Substitutions in a minibinder against a Rhodobacterales acyl carrier protein

The target is an acyl carrier protein from Rhodobacterales.

Target sequence: MPDTITQPALAEILADALADIVETSSGTRPATVNRDASLTSFGLDSLAMVNLVTLIEERLDIELEPELAFNYPTINALADFIGQMQRVPHAQE

Starting binder: MFDIFSKRIQDKLLEFLAFLAKKRLEAREKGESNDEYDYYLFSFRNFFYNLTSEDLYDFLKKHFPDFDEEEIEEMTEIVMEFKSA

Structure prediction before any mutation:
């Protein structure tokens, strides 16, 4: 994984993961994902939410707790958190 | 109980369940409604039909070692209420 990923690139990765999960759950892939919409507005049950978090973990090679969807309930909010998480350990770049 | 899923998915489902139970207990103590937590707790029903109160209690006690036994018992009761609904 790259040393630093910008928020727009993170949001794109997260939105694509969400679209994949929605397609699996509903049978139809959304053409676009509103990155400021609440994640629950996509109709995800608990299994779908866990699958989403797991897919994001795989694509970014990080570990996430499922509860983060409640603290950062939109794609943009979650992308901001992940971006901050990756920069904090090495603040003296 | 989650035998059809990988261990990774099982562990994450149990972590999410524990989080929801804690938040629902906190909301009950404050007299607050929290429809979002209830939605997700309800959606766990299909995965819990073999779950016993004793197994759930033991998992919650392991996950929340700083909660006393009465709090863990109340969290267990909350989850089992959604299982039976």
């Amino acid at each position: 994984m790259p040393d630093t990923i910008t928020q727009p690139a993170l949001a794109e990765i997260l939105a694509d993961a969400l679209a994949d999960i929605v397609e699996t759950s509903s049978g139809t892939r959304p053409a676009t994902v509103n990155r400021d919409a609440s994640l629950t507005s996509f109709g995800l049950d608990s299994l779908a939410m866990v699958n989403l978090v797991t897919l994001i973990e795989e694509r970014l090679d990080i570990e996430l707790e499922p509860e983060l969807a409640f603290n950062y309930p939109t794609i943009n909010a979650l992308a901001d958190f992940i971006g901050q998480m990756q920069r904090v350990p090495h603040a003296q770049e | 109980m989650f035998d059809i899923f990988s261990k990774r998915i099982q562990d994450k489902l149990l972590e999410f369940l524990a989080f929801l139970a804690k938040k629902r207990l906190e909301a009950r103590e404050k007299g607050e409604s929290n429809d979002e937590y209830d939605y997700y707790l309800f959606s766990f029903r299909n995965f819990f039909y073999n779950l016993t109160s004793e197994d759930l209690y033991d998992f919650l006690k392991k996950h929340f070692p700083d909660f006393d036994e009465e709090e863990i018992e109340e969290m267990t009761e909350i989850v089992m209420e959604f299982k039976s609904a």

All structures and outcomes described here are model predictions, and none is an experimental measurement.

1. With isoleucine in place of Glu36, phenylalanine in place of Tyr40 and leucine in place of Phe44, all in the binder's second helix, predicted binding comes out stronger than for the starting design. Ile36 keeps the contact with target Phe70 and adds target Thr40. Phe40, like the tyrosine, lies against target Thr40, Asp45, Ser46, Met49 and Phe70, with a backbone hydrogen bond to Ser46. Leu44 still meets target Ser46, while binder Arg8 loses target Thr54. Shedding a charge and a hydroxyl may suit the nonpolar surface around target Phe70, but no single substitution can be credited. This variant becomes the running best.

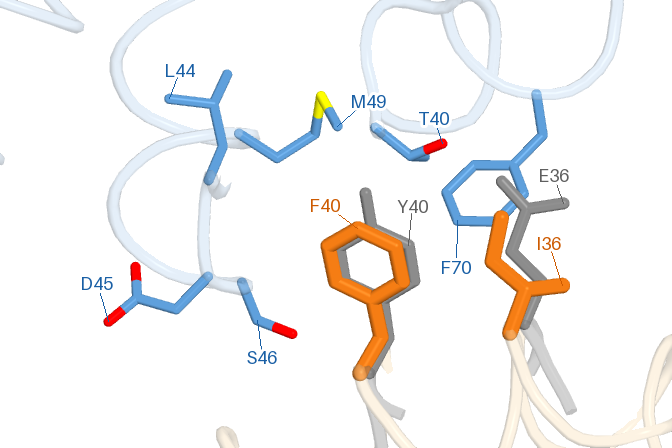
Phe40 and Ile36 (orange) in place of tyrosine and glutamate (gray), near target Thr40, Met49 and Phe70 (blue). Each close-up shows one of several predicted models, with close polar atoms joined by dashes; the text goes by what most predictions agree on, which may be fewer bonds.

2. Judged against the running best, the combination of tryptophan in place of Phe19, alanine in place of Tyr39 and glutamate in place of Leu44 is predicted to diminish binding greatly. No reliable complex emerges. Alanine gives up the side chain that rests on target Leu44 and Asp45, glutamate brings a negative charge near that aspartate, and tryptophan may crowd target Glu67 and Phe70. Any of these could contribute.

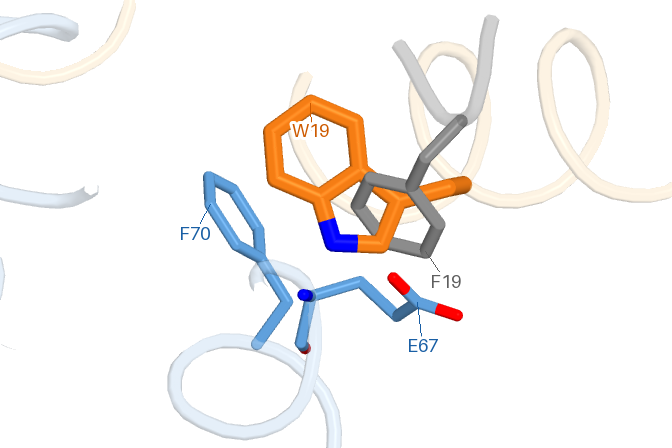
Tryptophan in place of Phe19, overlaid on the earlier pose beside target Glu67 and Phe70.

3. The binder bearing tryptophan in place of Phe16 is expected to engage the target about as tightly as the running best does. In the first helix, Phe16 touches target Ser46, Val50, Pro66 and Phe70. The larger ring keeps these, reaches target Met49 and Glu67, and hydrogen-bonds to Ser46. The site evidently has room, but the added contacts bring no clear gain, and phenylalanine stays.

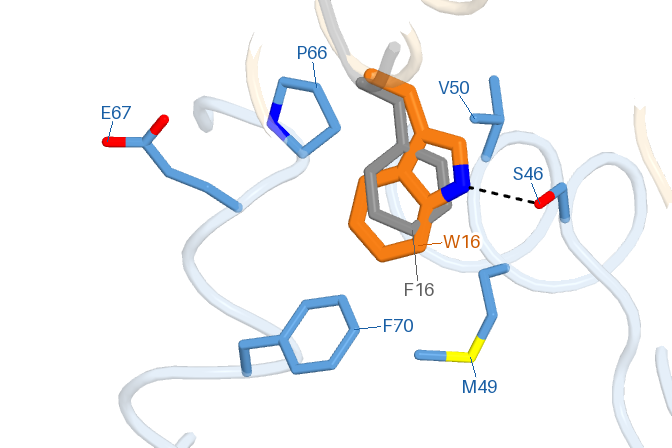
Tryptophan in place of Phe16, among target Ser46, Met49, Val50, Pro66, Glu67 and Phe70.

4. Once the sequence has glycine in place of Leu13, methionine in place of Phe16 and tyrosine in place of Phe47, predicted affinity is far lower. Leu13 covers target Leu47 and Val50, whereas glycine only grazes Val50. Met16 loses target Ser46, and Tyr47 stays on target Leu47. Contacts of binder Ile36 with target Thr40 and binder Tyr39 with target Asp45 also lapse. Glycine is a plausible cause, since it removes hydrophobic packing and destabilizes helices, but it is not tested alone.

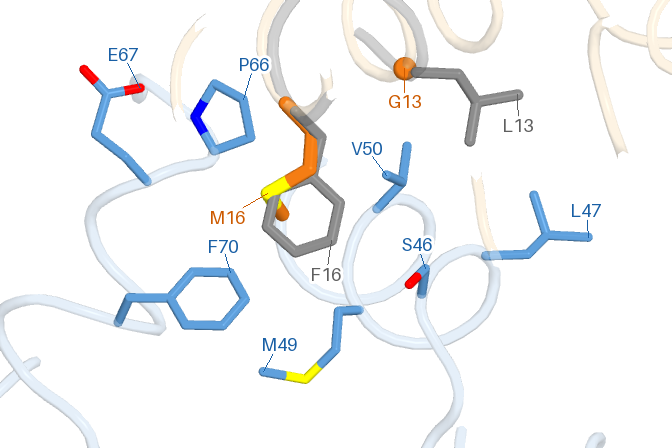
Methionine in place of Phe16 and glycine in place of Leu13, near target Leu47, Val50, Pro66 and Phe70.

5. If the binder receives histidine in place of Glu15, isoleucine in place of Phe19 and lysine in place of Leu20, modelled binding goes down sharply. The variant has no dependable pose. In the running best, Glu15 rests on target Pro66, Phe19 covers target Glu67 and Phe70, and Leu20 lies at the edge of target Ser46 and Phe70. Losing a ring and adding a charge beside Phe70 may both be costly.

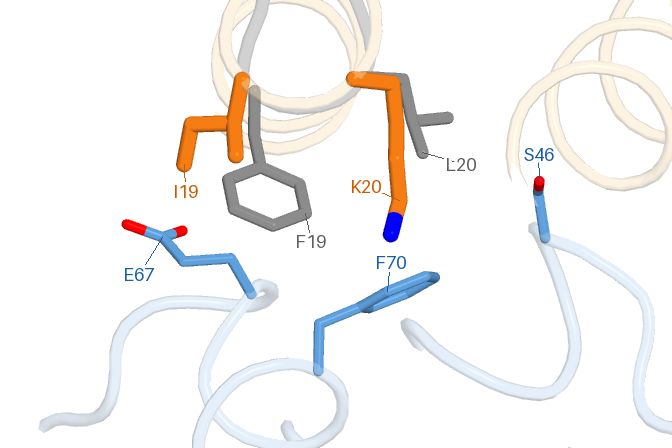
Lysine in place of Leu20 and isoleucine in place of Phe19, overlaid on the earlier pose near target Ser46, Glu67 and Phe70.

6. As for tyrosine in place of Arg8, histidine in place of Phe40 and alanine in place of Ser53, this variant is predicted to bind more loosely. Tyr8 trades a salt bridge with target Glu57 for a hydrogen bond and touches target Thr54. His40 hydrogen-bonds to target Ser46 and keeps Phe70, but lets go of Thr40, Asp45 and Met49. Binder Phe16, Ile36 and Tyr39 also lose interactions, although binder Leu44 gains target Leu47. Position 53 makes no lasting contact. The smaller, more polar ring at position 40 seems the likeliest liability.

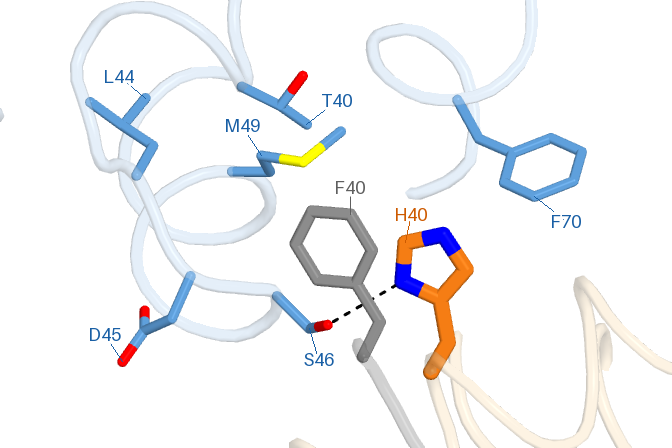
Histidine in place of Phe40, near target Thr40, Asp45, Ser46, Met49 and Phe70.

7. With leucine in place of Phe19, computed binding comes out weaker than for the running best. Leucine keeps target Glu67 and Phe70 and even adds Pro66, so the contacts do not explain the loss. A flat aromatic face may suit target Phe70 better than a branched chain does.

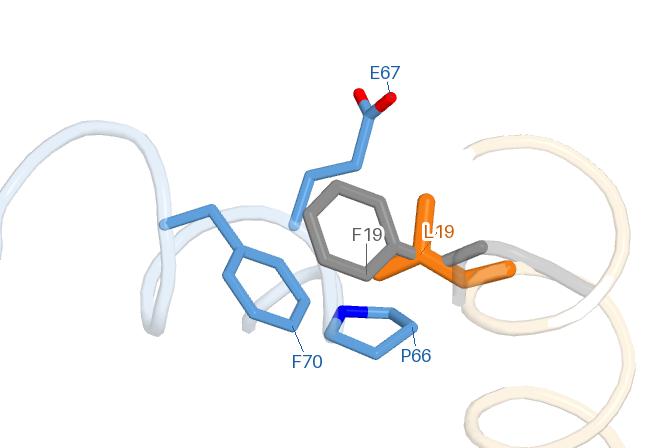
Leucine in place of Phe19, beside target Pro66, Glu67 and Phe70.

8. Judged against the running best, proline in place of Lys12 confers greatly diminished predicted binding. No credible complex is found. Lys12 lays its hydrocarbon stem on target Val50, forms a salt bridge with target Glu57 and hydrogen-bonds to the backbone of target Leu64. Proline can make neither polar interaction and probably distorts the first helix as well.

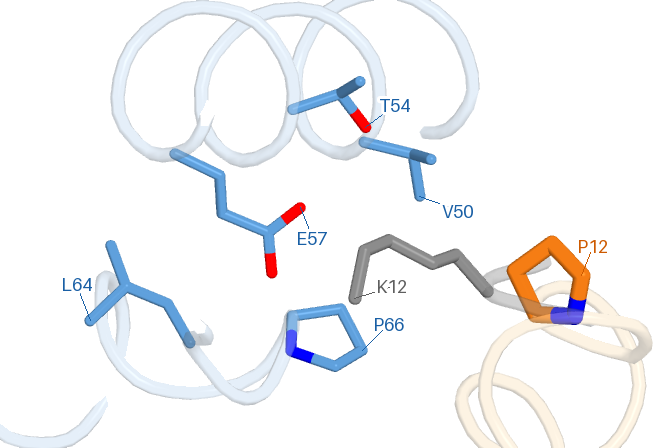
Proline in place of Lys12, overlaid on the earlier pose near target Val50, Glu57 and Leu64.

9. The binder bearing glutamine in place of Arg8, aspartate in place of Phe19 and lysine in place of Leu44 is predicted to engage the target far less tightly than the running best does. Its placement on the target is uncertain. Glutamine cannot keep the salt bridge to target Glu57, aspartate sets like charge beside target Glu67, and lysine puts a charge where leucine meets target Ser46. Their separate costs are unknown.

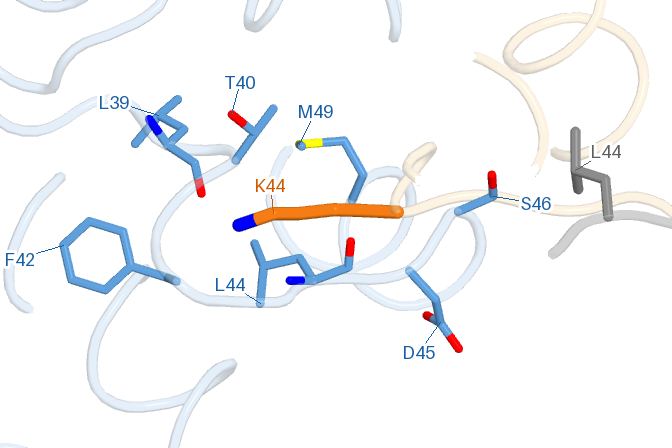
Lysine in place of Leu44, overlaid on the earlier pose near target Leu44, Asp45, Ser46 and Met49.

10. Once tyrosine stands in place of Phe16, leucine in place of Ile36 and tryptophan in place of Phe40, expected affinity is much lower. Tyr16 and Leu36 both lose target Phe70, and Leu36 only brushes target Thr40. Trp40 keeps most of the old contacts, but both it and binder Tyr39 lose target Asp45. All three positions border Phe70, so their combined change of shape may spoil the fit around it.

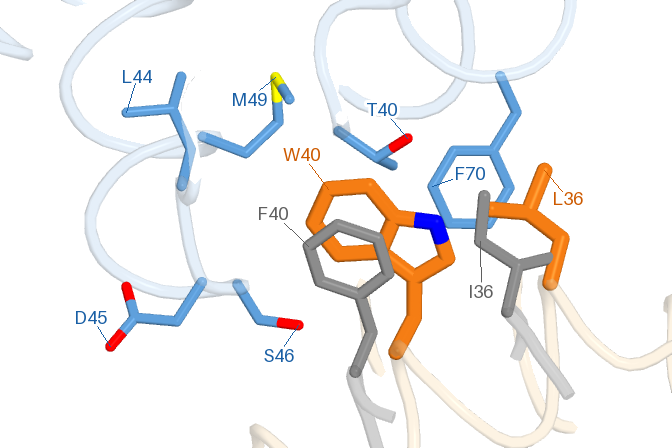
Tryptophan in place of Phe40 and leucine in place of Ile36, near target Thr40, Asp45, Met49 and Phe70.

11. If the binder takes serine in place of Met1, leucine in place of Phe2 and asparagine in place of Ser84, predicted binding goes up. These positions lie at the ends of the chain and make no stable contact with the target before or after. Binder Arg8 regains target Thr54, but the contacts offer little explanation. All three substitutions are carried forward in the new running best.

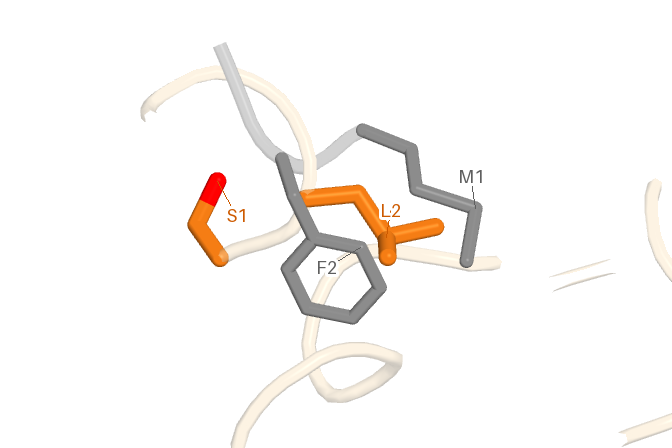
Serine in place of Met1 and leucine in place of Phe2, with the old binder overlaid on the new pose and no target residue close enough to draw.

12. Turning to methionine in place of Arg8, valine in place of Tyr39 and lysine in place of Phe40, the model has this variant binding far more loosely. It yields no trustworthy pose. Methionine forfeits salt bridges to target Glu57 and Glu58, and valine lacks the reach of Tyr39, which hydrogen-bonds to the backbone of target Gly43 and Leu44. Lysine brings a charge toward target Met49 and Phe70. The loss may reflect damage to several anchors at once.

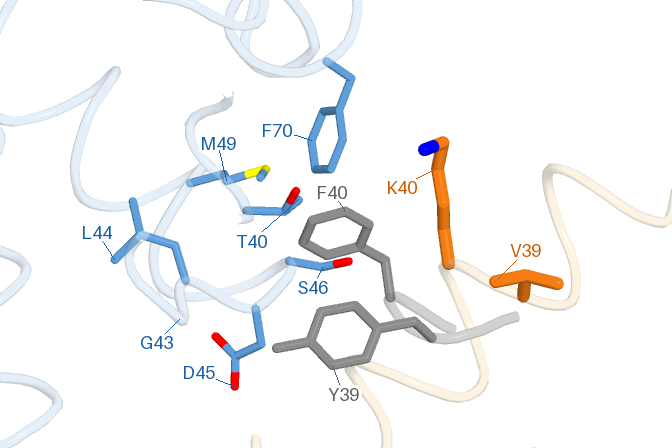
Lysine in place of Phe40 and valine in place of Tyr39, near target Gly43, Leu44, Asp45, Met49 and Phe70.

13. With leucine in place of Phe16, predicted binding comes out stronger than for the running best. Leucine keeps target Ser46, Pro66 and Phe70 but releases Val50, while binder Lys12 gains target Val53. The compact side chain may let its neighbors settle better, although tryptophan's tolerance in trial 3 argues against simple crowding. Leu16 joins the running best.

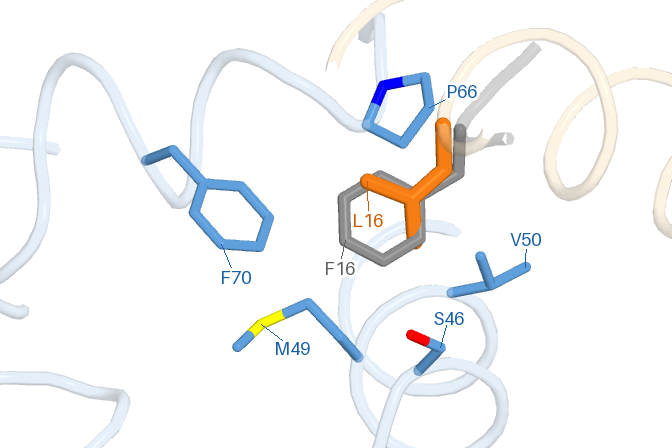
Leucine in place of Phe16, among target Ser46, Val50, Pro66 and Phe70.

14. Judged against the running best, alanine in place of Leu44 confers diminished binding in the model. Leucine sits against target Ser46, which alanine scarcely reaches, and a new contact between binder Leu16 and target Val50 does not make up the loss. Position 44 appears to need enough bulk to cover the serine.

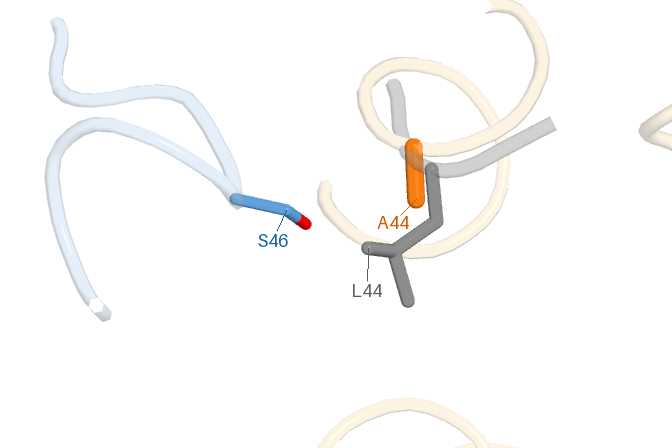
Alanine in place of Leu44, beside target Ser46.

15. The binder bearing tyrosine in place of Arg8, glutamine in place of Glu15 and glutamate in place of Phe67 is expected to engage the target about as tightly as the running best does. Tyr8 stays against target Glu57, with a hydrogen bond replacing the salt bridge. Gln15 keeps target Pro66, binder position 67 has no persistent contact, and binder Lys12 loses target Val53. The charge at position 8 thus seems dispensable here, which supports suspecting His40 in trial 6. None of the three is kept.

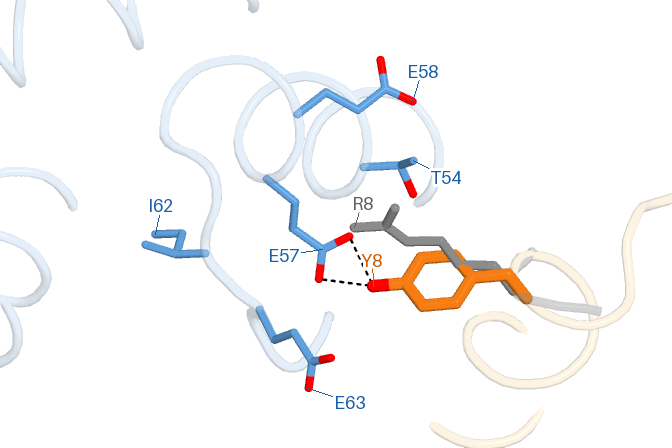
Tyrosine in place of Arg8, near target Thr54, Glu57 and Glu58.

16. Once the sequence has tyrosine in place of Arg8, arginine in place of Phe40 and lysine in place of Arg45, computed affinity is far lower. No convincing complex forms. Tyr8 is tolerated in trial 15, and the change at position 45 is conservative and involves no lasting contact. Suspicion therefore falls on Arg40, which puts a charge where a nonpolar ring meets target Met49 and Phe70.

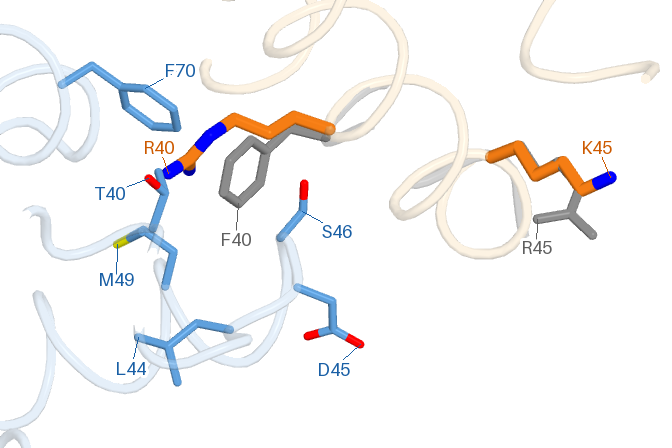
Arginine in place of Phe40 and lysine in place of Arg45, overlaid on the earlier pose near target Asp45, Met49 and Phe70.

The best design overall comes from trial 13 and carries Ser1, Leu2, Leu16, Ile36, Phe40, Leu44 and Asn84. Its interface is modelled with confidence, and its predicted binding is far stronger than that of the starting design.

Final binder: SLDIFSKRIQDKLLELLAFLAKKRLEAREKGESNDIYDYFLFSLRNFFYNLTSEDLYDFLKKHFPDFDEEEIEEMTEIVMEFKNA

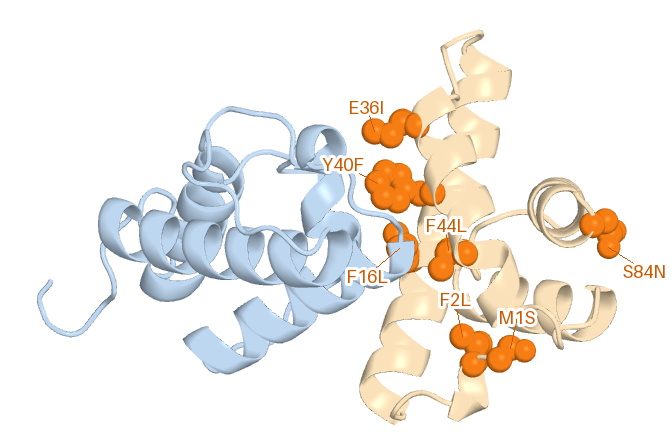
The final complex, with the target pale blue, the binder pale orange and the side chains that differ from the start as orange spheres.

The predictions favor a largely nonpolar face built on the binder's first two helices. Around target Ser46, Met49, Pro66 and Phe70, they favor leucine at binder position 16, phenylalanine at 19 and a side chain of leucine's bulk at 44. Phenylalanine at 40 and isoleucine at 36 are favored too, though only ever tested in combination. Binder Phe5, Ile9, Leu13 and Phe47 cover the hydrophobic patch at target Leu47 and Val50.

Polar groups complete the modelled interface. Binder Lys12 reaches target Glu57 and the Leu64 backbone, Tyr39 bonds to the backbone of target Leu44, and Ser43 bonds to target Ser46. Position 8 appears to accept either arginine or tyrosine against target Glu57.

The predictions argue against proline at 12, leucine at 19 and alanine at 44. On the less direct evidence of combined substitutions, they also disfavor glycine at 13, small side chains at 39, histidine at 40 and charges at 19, 20, 40 or 44. Extra contacts alone do not ensure tighter predicted binding.